Student: The target is an acyl carrier protein from Actinomycetes: MSSTEEIIAEVRQVVAQHAHLARDAGSLAESDSLYAAGMTSHASVNVMLGVEDAFDLEFPEQMLTKETFESLESIAAAVRTLEEQQ

The starting nanobody, numbered sequentially along its chain, is: QVQLVESGGGLVQAGGSLRLSCAASGFTVSDEAMRWYRQAPGKEREWVAAILADGDTTYYADSVKGRFTISRDNAKNTVYLQMNSLKPEDTAVYYCNVVFGDGGEPFNVYWGQGTQVTVSA

Tutor: Nothing here is measured; every structure and every effect on binding is a computed prediction.

Student: Does the binder swap G101→L help or hurt?

Tutor: It is predicted to hurt. G101, in the CDR3 loop, makes a backbone-to-backbone hydrogen bond with target H42. Leucine may crowd that approach or restrict the loop, but the mutant has no reliable pose to confirm this. Glycine stays.

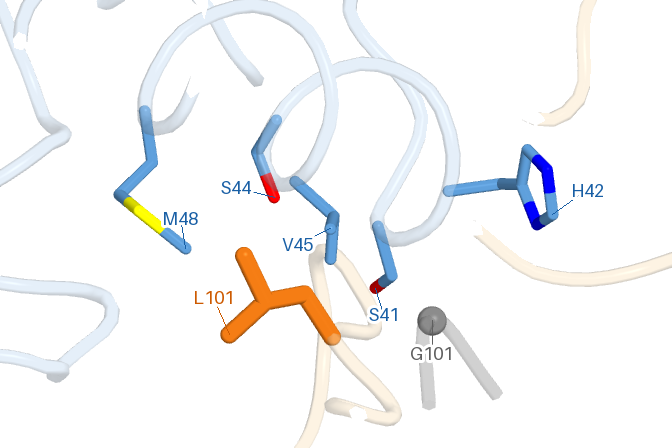
G101→L overlaid on the earlier pose near target S41, H42 and V45, with the old residue gray, the new one orange and target residues blue. The close-ups each come from a single predicted structure, whose polar contacts are dashed; only those that persist from model to model count as bonds in the text.

Student: Is L52→I together with Y59→D beneficial, detrimental or neutral?

Tutor: Detrimental, by prediction, so neither is kept. In CDR2, L52 rests against target N46 and L49, while binder Y59 hydrogen-bonds to target H18 and covers L49, G50 and D53. The mutant cannot be placed with confidence. Aspartate may be repelled by target D53, but the two swaps are not separated.

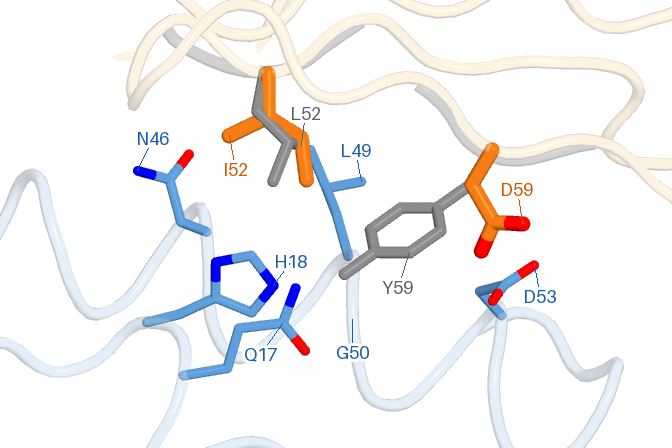
L52→I and Y59→D overlaid on the earlier pose, with target H18, N46, L49 and D53.

Student: Imagine changing only F107→W. How does affinity compare?

Tutor: Predicted affinity is much higher, making this the best design so far. F107 in CDR3 sits among target S44, V45, M48, L64, T65 and F69. Tryptophan keeps those neighbors and adds a backbone hydrogen bond with L64; its larger ring plausibly fills this largely nonpolar pocket better. Binder E105 also engages target K66, although binder D31 and G101 lose their bonds to target H42.

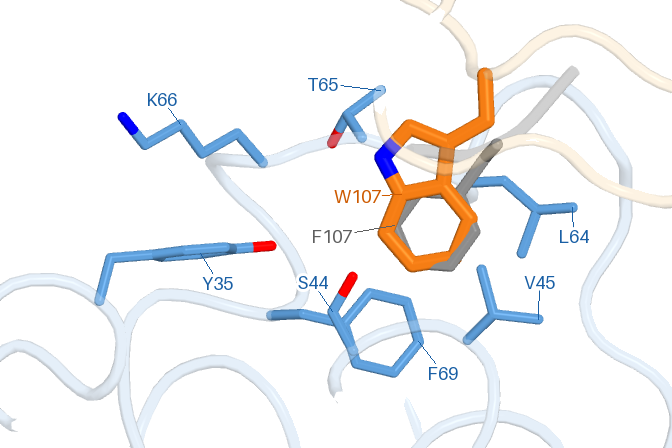
F107→W among target S44, V45, L64 and F69.

Student: Is W107→S likely to hurt that new design?

Tutor: Yes, the predicted loss is large, and no dependable pose emerges. Serine is small and polar, so it presumably leaves the tryptophan's pocket unfilled. W107 stays.

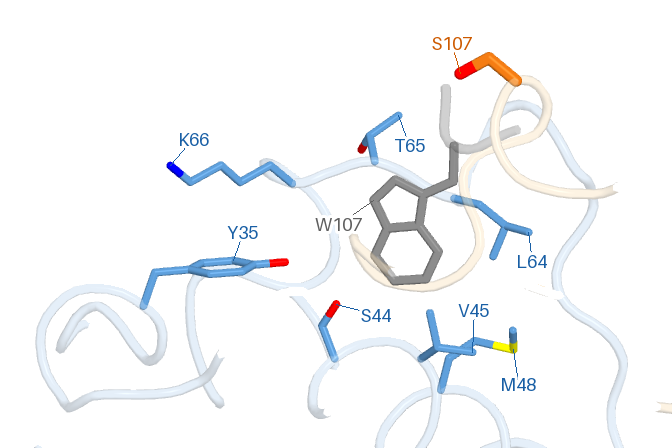
W107→S overlaid on the earlier pose, with target V45, M48 and L64.

Student: Does F100→Y help or hurt?

Tutor: It hurts in the prediction and is dropped. Either ring at this CDR3 position only grazes target V45. Binder E105 loses its packing against target K66, so the effect may be indirect; the local contacts don't explain it.

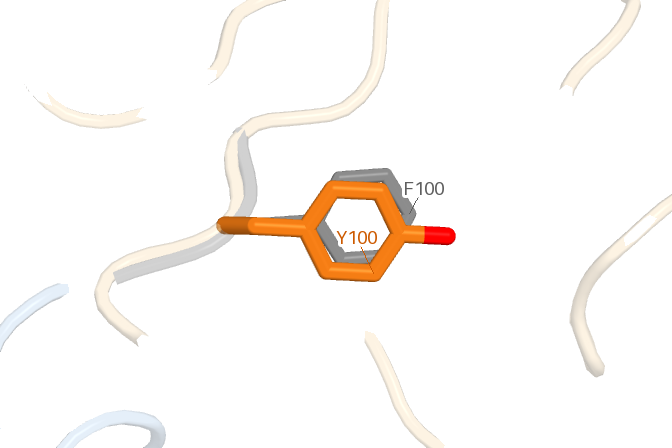
F100→Y, with no target residue near enough to draw.

Student: Which label fits E105→T: beneficial, detrimental or neutral?

Tutor: Neutral, as modelled, so E105 remains. This CDR3 glutamate lies against target T65 and K66 and hydrogen-bonds to the K66 backbone. Threonine retains only the T65 contact, suggesting that the link to K66 adds little overall.

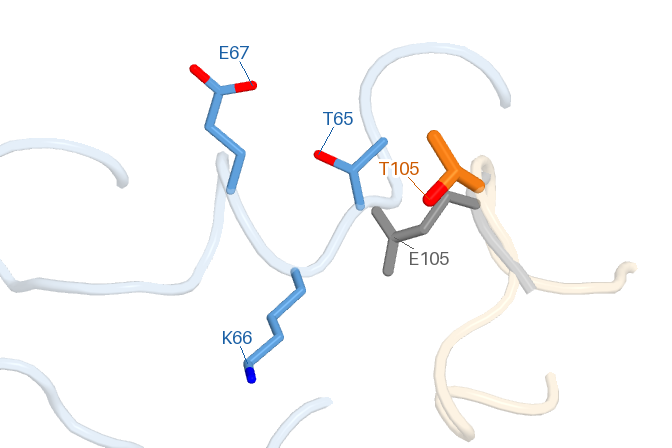
E105→T beside target T65, K66 and E67.

Student: Suppose the only difference is A53→S. What happens to affinity?

Tutor: It is predicted to rise, and this becomes the best design so far. Alanine in CDR2 scarcely reaches target N46, whereas serine hydrogen-bonds to it through both backbone and side chain. A small hydroxyl seems well suited to that amide. Binder D31 also regains its bond to target H42, and binder T57 meets target H18.

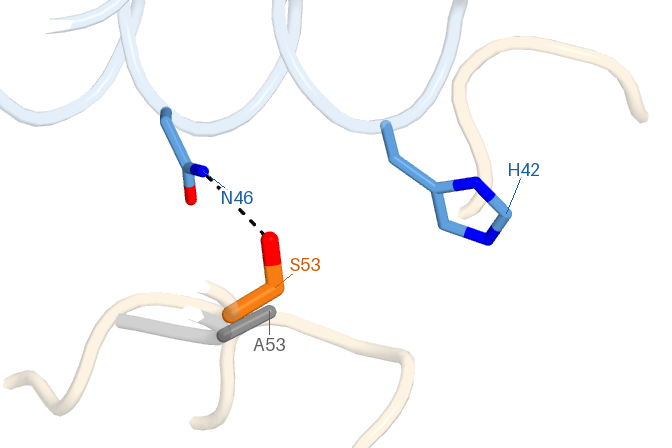
A53→S beside target H42 and N46.

Student: Is Y59→F with P106→G likely to hurt?

Tutor: No, predicted binding stays about the same, and neither is adopted. Phenylalanine loses the hydrogen bond to target H18 but still covers L49, G50 and D53. Glycine gives up the CDR3 proline's contact with target Q62, and contacts elsewhere with target H42, H18 and T65 lapse. The ring at 59 may matter more than its hydroxyl, though the swaps could offset each other.

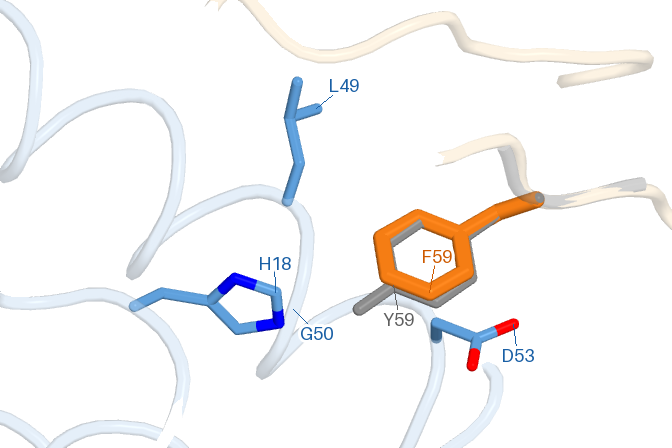
Y59→F with target H18, L49, G50 and D53.

Student: Does P106→Y combined with W107→F help or hurt?

Tutor: It is expected to hurt, so both are dropped. Binder position 106 trades target Q62 for T65, while binder E105 leaves T65 and bonds to target K66 through its own backbone instead. Phenylalanine keeps the tryptophan's partners, so the contacts don't single out a cause.

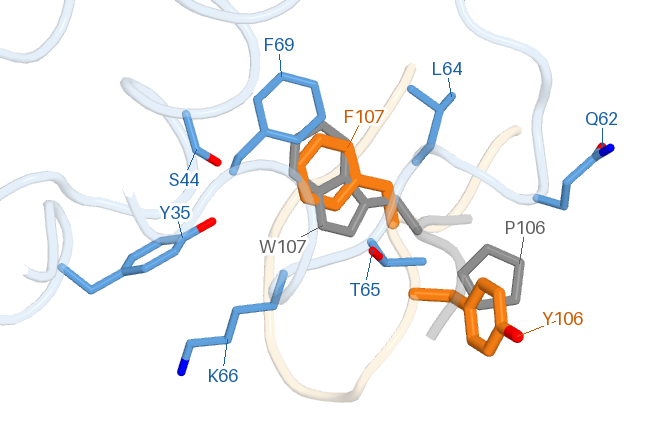
P106→Y and W107→F near target Q62, L64, T65 and F69.

Student: And W107→F alone: beneficial, detrimental or neutral?

Tutor: Strongly detrimental in the prediction, so tryptophan stays. The smaller ring keeps target S44, L64 and F69 but loses V45, M48 and T65. Binder P106 leaves target Q62, although binder G101 gains a bond to target S41. Ring size appears important, and the previous mutant's milder loss hints that Y106 partly cushions this swap.

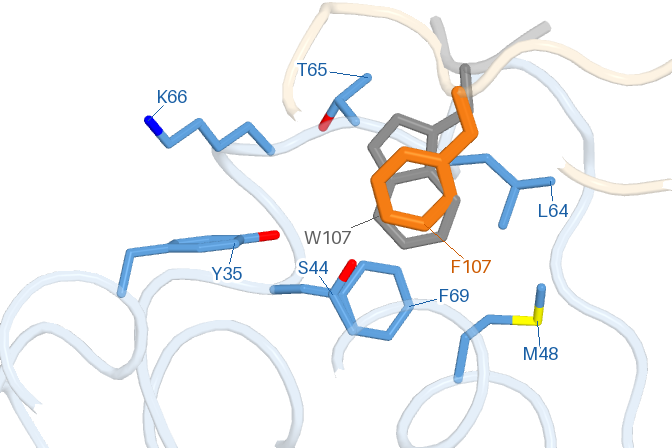
W107→F among target S44, M48, L64 and F69.

Student: Imagine W107→S again, now with S53 present. How does affinity compare with the best design so far?

Tutor: Predicted affinity is lower, and the swap is discarded. Serine makes no lasting target contact, and the pose shifts. Binder R35 and Y37 lose their packing against target L49 and E58, and binder D62 approaches the like-charged target D56. New bonds from binder D102 to target S41 apparently cannot replace the lost anchor.

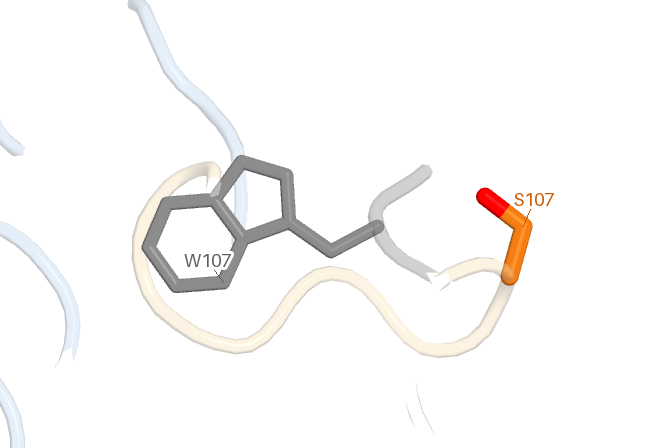
W107→S with the old binder overlaid on the new pose and no target residue near enough to draw.

Student: Is D102→V likely to weaken the interaction?

Tutor: Yes, that is the prediction, so D102 stays. Both side chains touch target S41, leaving the loss unexplained by contacts. Branched, nonpolar valine may suit this stretch of CDR3 less well.

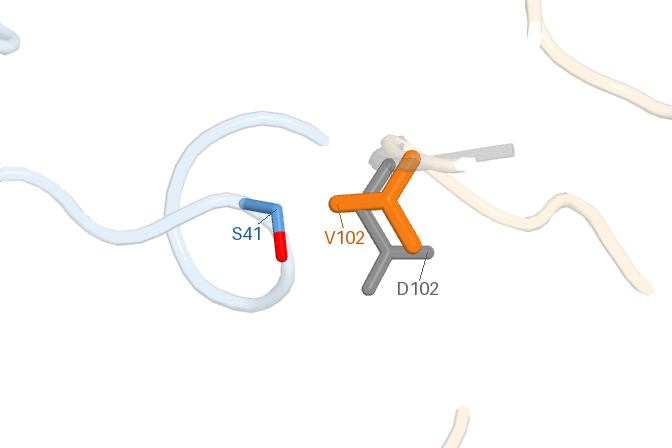
D102→V beside target S41.

Student: Does E32→H together with G103→D help or hurt?

Tutor: It is predicted to help, and both enter the best design so far. In CDR1, glutamate's hydrogen bond to target H42 gives way to histidine packing, possibly ring against ring. Position 103 in CDR3 has no persistent target contact either way, and binder W111 loses its bond to target E61. Aspartate could still influence the loop's shape, so neither swap gets sole credit.

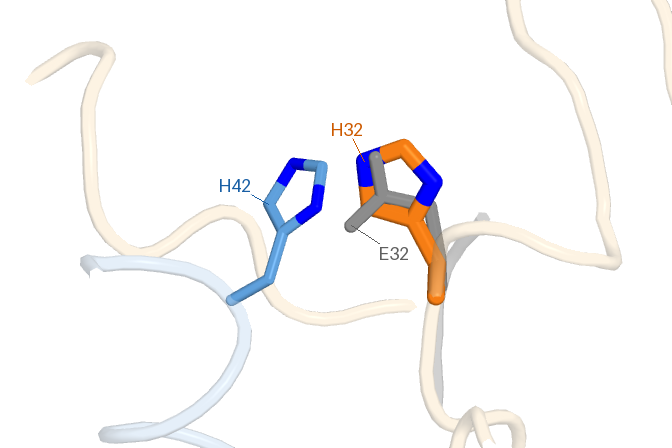
E32→H beside target H42.

Student: How would you label Y59→N with E105→A: beneficial, detrimental or neutral?

Tutor: Detrimental, as computed, and neither is kept. Asparagine retains target D53 but loses H18, L49 and G50. Alanine only brushes target T65 and loses the K66 bond. Elsewhere, binder D54 bonds to target H18 and binder D102 leaves target S41. Since E105→T is tolerated, the missing ring is the likelier cause, though that is an inference.

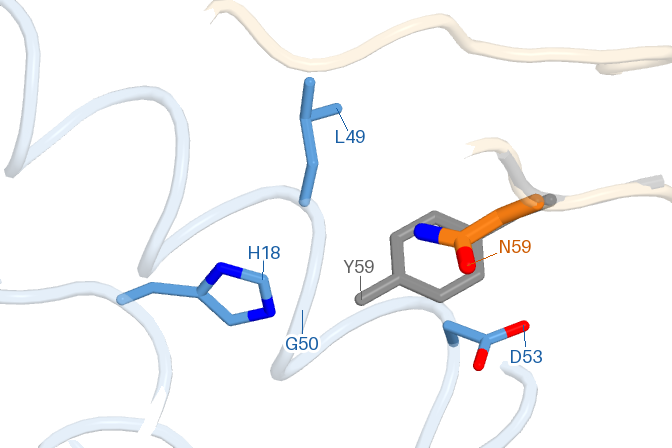
Y59→N with target H18, L49, G50 and D53.

Student: Picture a mutant differing only by G104→S. How does its affinity compare?

Tutor: It is expected to be lower, so glycine stays. Neither residue holds a target contact, but binder D102 and P106 lose their contacts with target S41 and Q62. Glycine may allow a CDR3 bend that positions those neighbors.

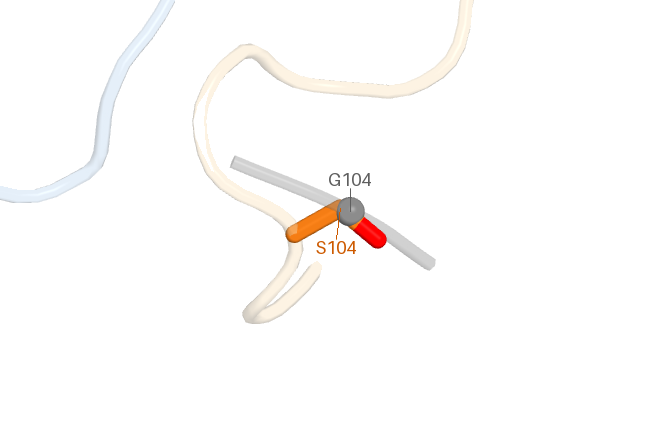
G104→S, with no target residue close enough to show.

Student: Is D102→G plus P106→Y likely to hurt?

Tutor: Yes, modelled binding weakens, and both are dropped. Glycine trades packing against target S41 for backbone bonds to Y35 and S44, while position 106 moves from target E61 and Q62 to T65. Binder D103 and G104 reach target K66, but binder E105 and T57 lose their contacts. The loop seems to rearrange, and its new hydrogen bonds bring no net gain.

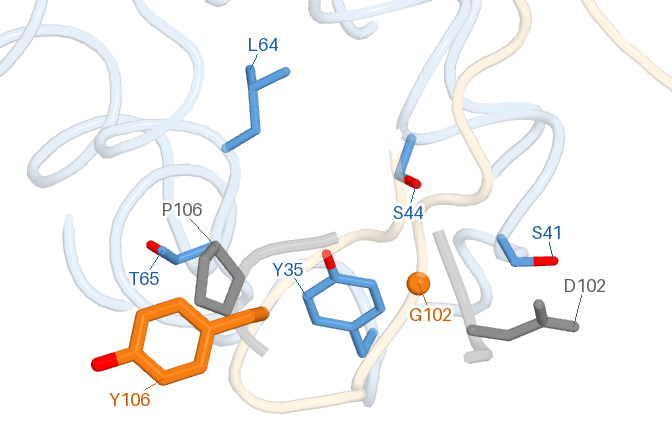
D102→G and P106→Y near target Y35, S41, S44 and T65, with the old binder overlaid on the new pose.

Student: Does G101→R help or hurt?

Tutor: It is predicted to hurt badly, so G101 remains. Glycine only skims target S41 and V45. Arginine hydrogen-bonds to target Y35 and S44 and lies against Y35, S41 and K66, but binder R35, D102 and P106 lose packing. Because leucine also fares worse here, bulk or lost backbone freedom is a plausible shared cause. Positive charge beside target K66 may add to the cost.

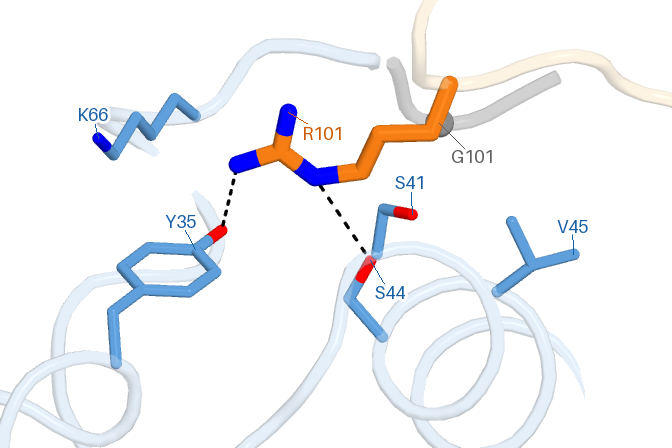
G101→R among target Y35, S41, S44 and K66.

Student: Is V99→E beneficial, detrimental or neutral?

Tutor: Strongly detrimental, by prediction, so valine stays. V99 in CDR3 nestles against target V45 and M48. Glutamate makes only glancing contact with those and L64, and binder Y37 loses its packing against target E58. A charge is probably costly against this nonpolar patch.

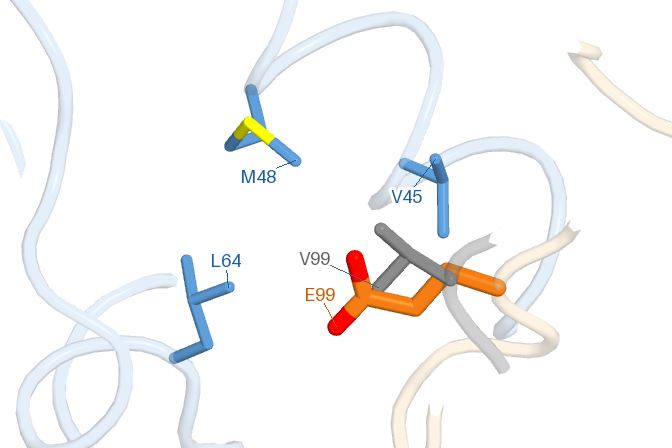
V99→E near target V45, M48 and L64.

Student: Which design is best overall?

Tutor: The one carrying E32→H, A53→S, G103→D and F107→W. It is predicted to bind far better than the start, with a confidently modelled interface: QVQLVESGGGLVQAGGSLRLSCAASGFTVSDHAMRWYRQAPGKEREWVAAILSDGDTTYYADSVKGRFTISRDNAKNTVYLQMNSLKPEDTAVYYCNVVFGDDGEPWNVYWGQGTQVTVSA

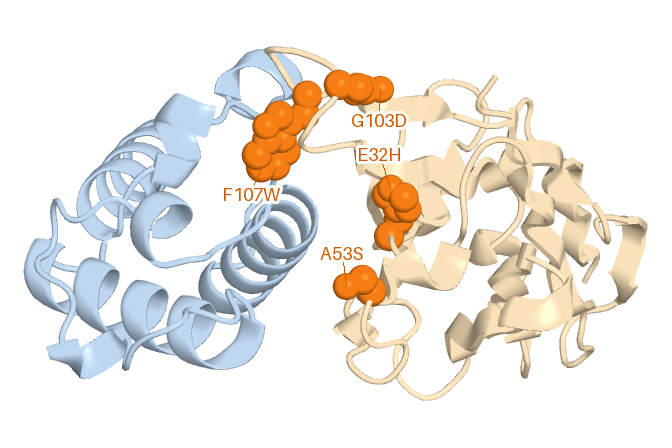
The final complex, with the target pale blue, the binder pale orange and side chains that differ from the start as orange spheres.

Student: What does this target want from a binder?

Tutor: Above all, the predictions favor tryptophan at binder position 107, filling the pocket lined by target S44, V45, M48, L64, T65 and F69, with the binder's nonpolar V99 alongside. In CDR2 they favor serine at 53 to bond with target N46, and apparently an aromatic ring at 59 over target L49, G50 and D53. Binder H32, against target H42, is favored together with binder D103, but only the pair is assessed.

Binder L52 adds packing against target H18, N46 and L49. In the framework, binder R35 forms a salt bridge with target E52 and binder Y37 bonds to target E58, though no mutant isolates these contributions. Binder position 105 tolerates threonine.

The predictions also favor keeping the binder's glycines at 101 and 104 and its aspartate at 102. They disfavor a smaller side chain at 107, a negative charge at 99, tyrosine at 100 and probably small polar residues at 59, as well as bulk at 101 even when it adds hydrogen bonds.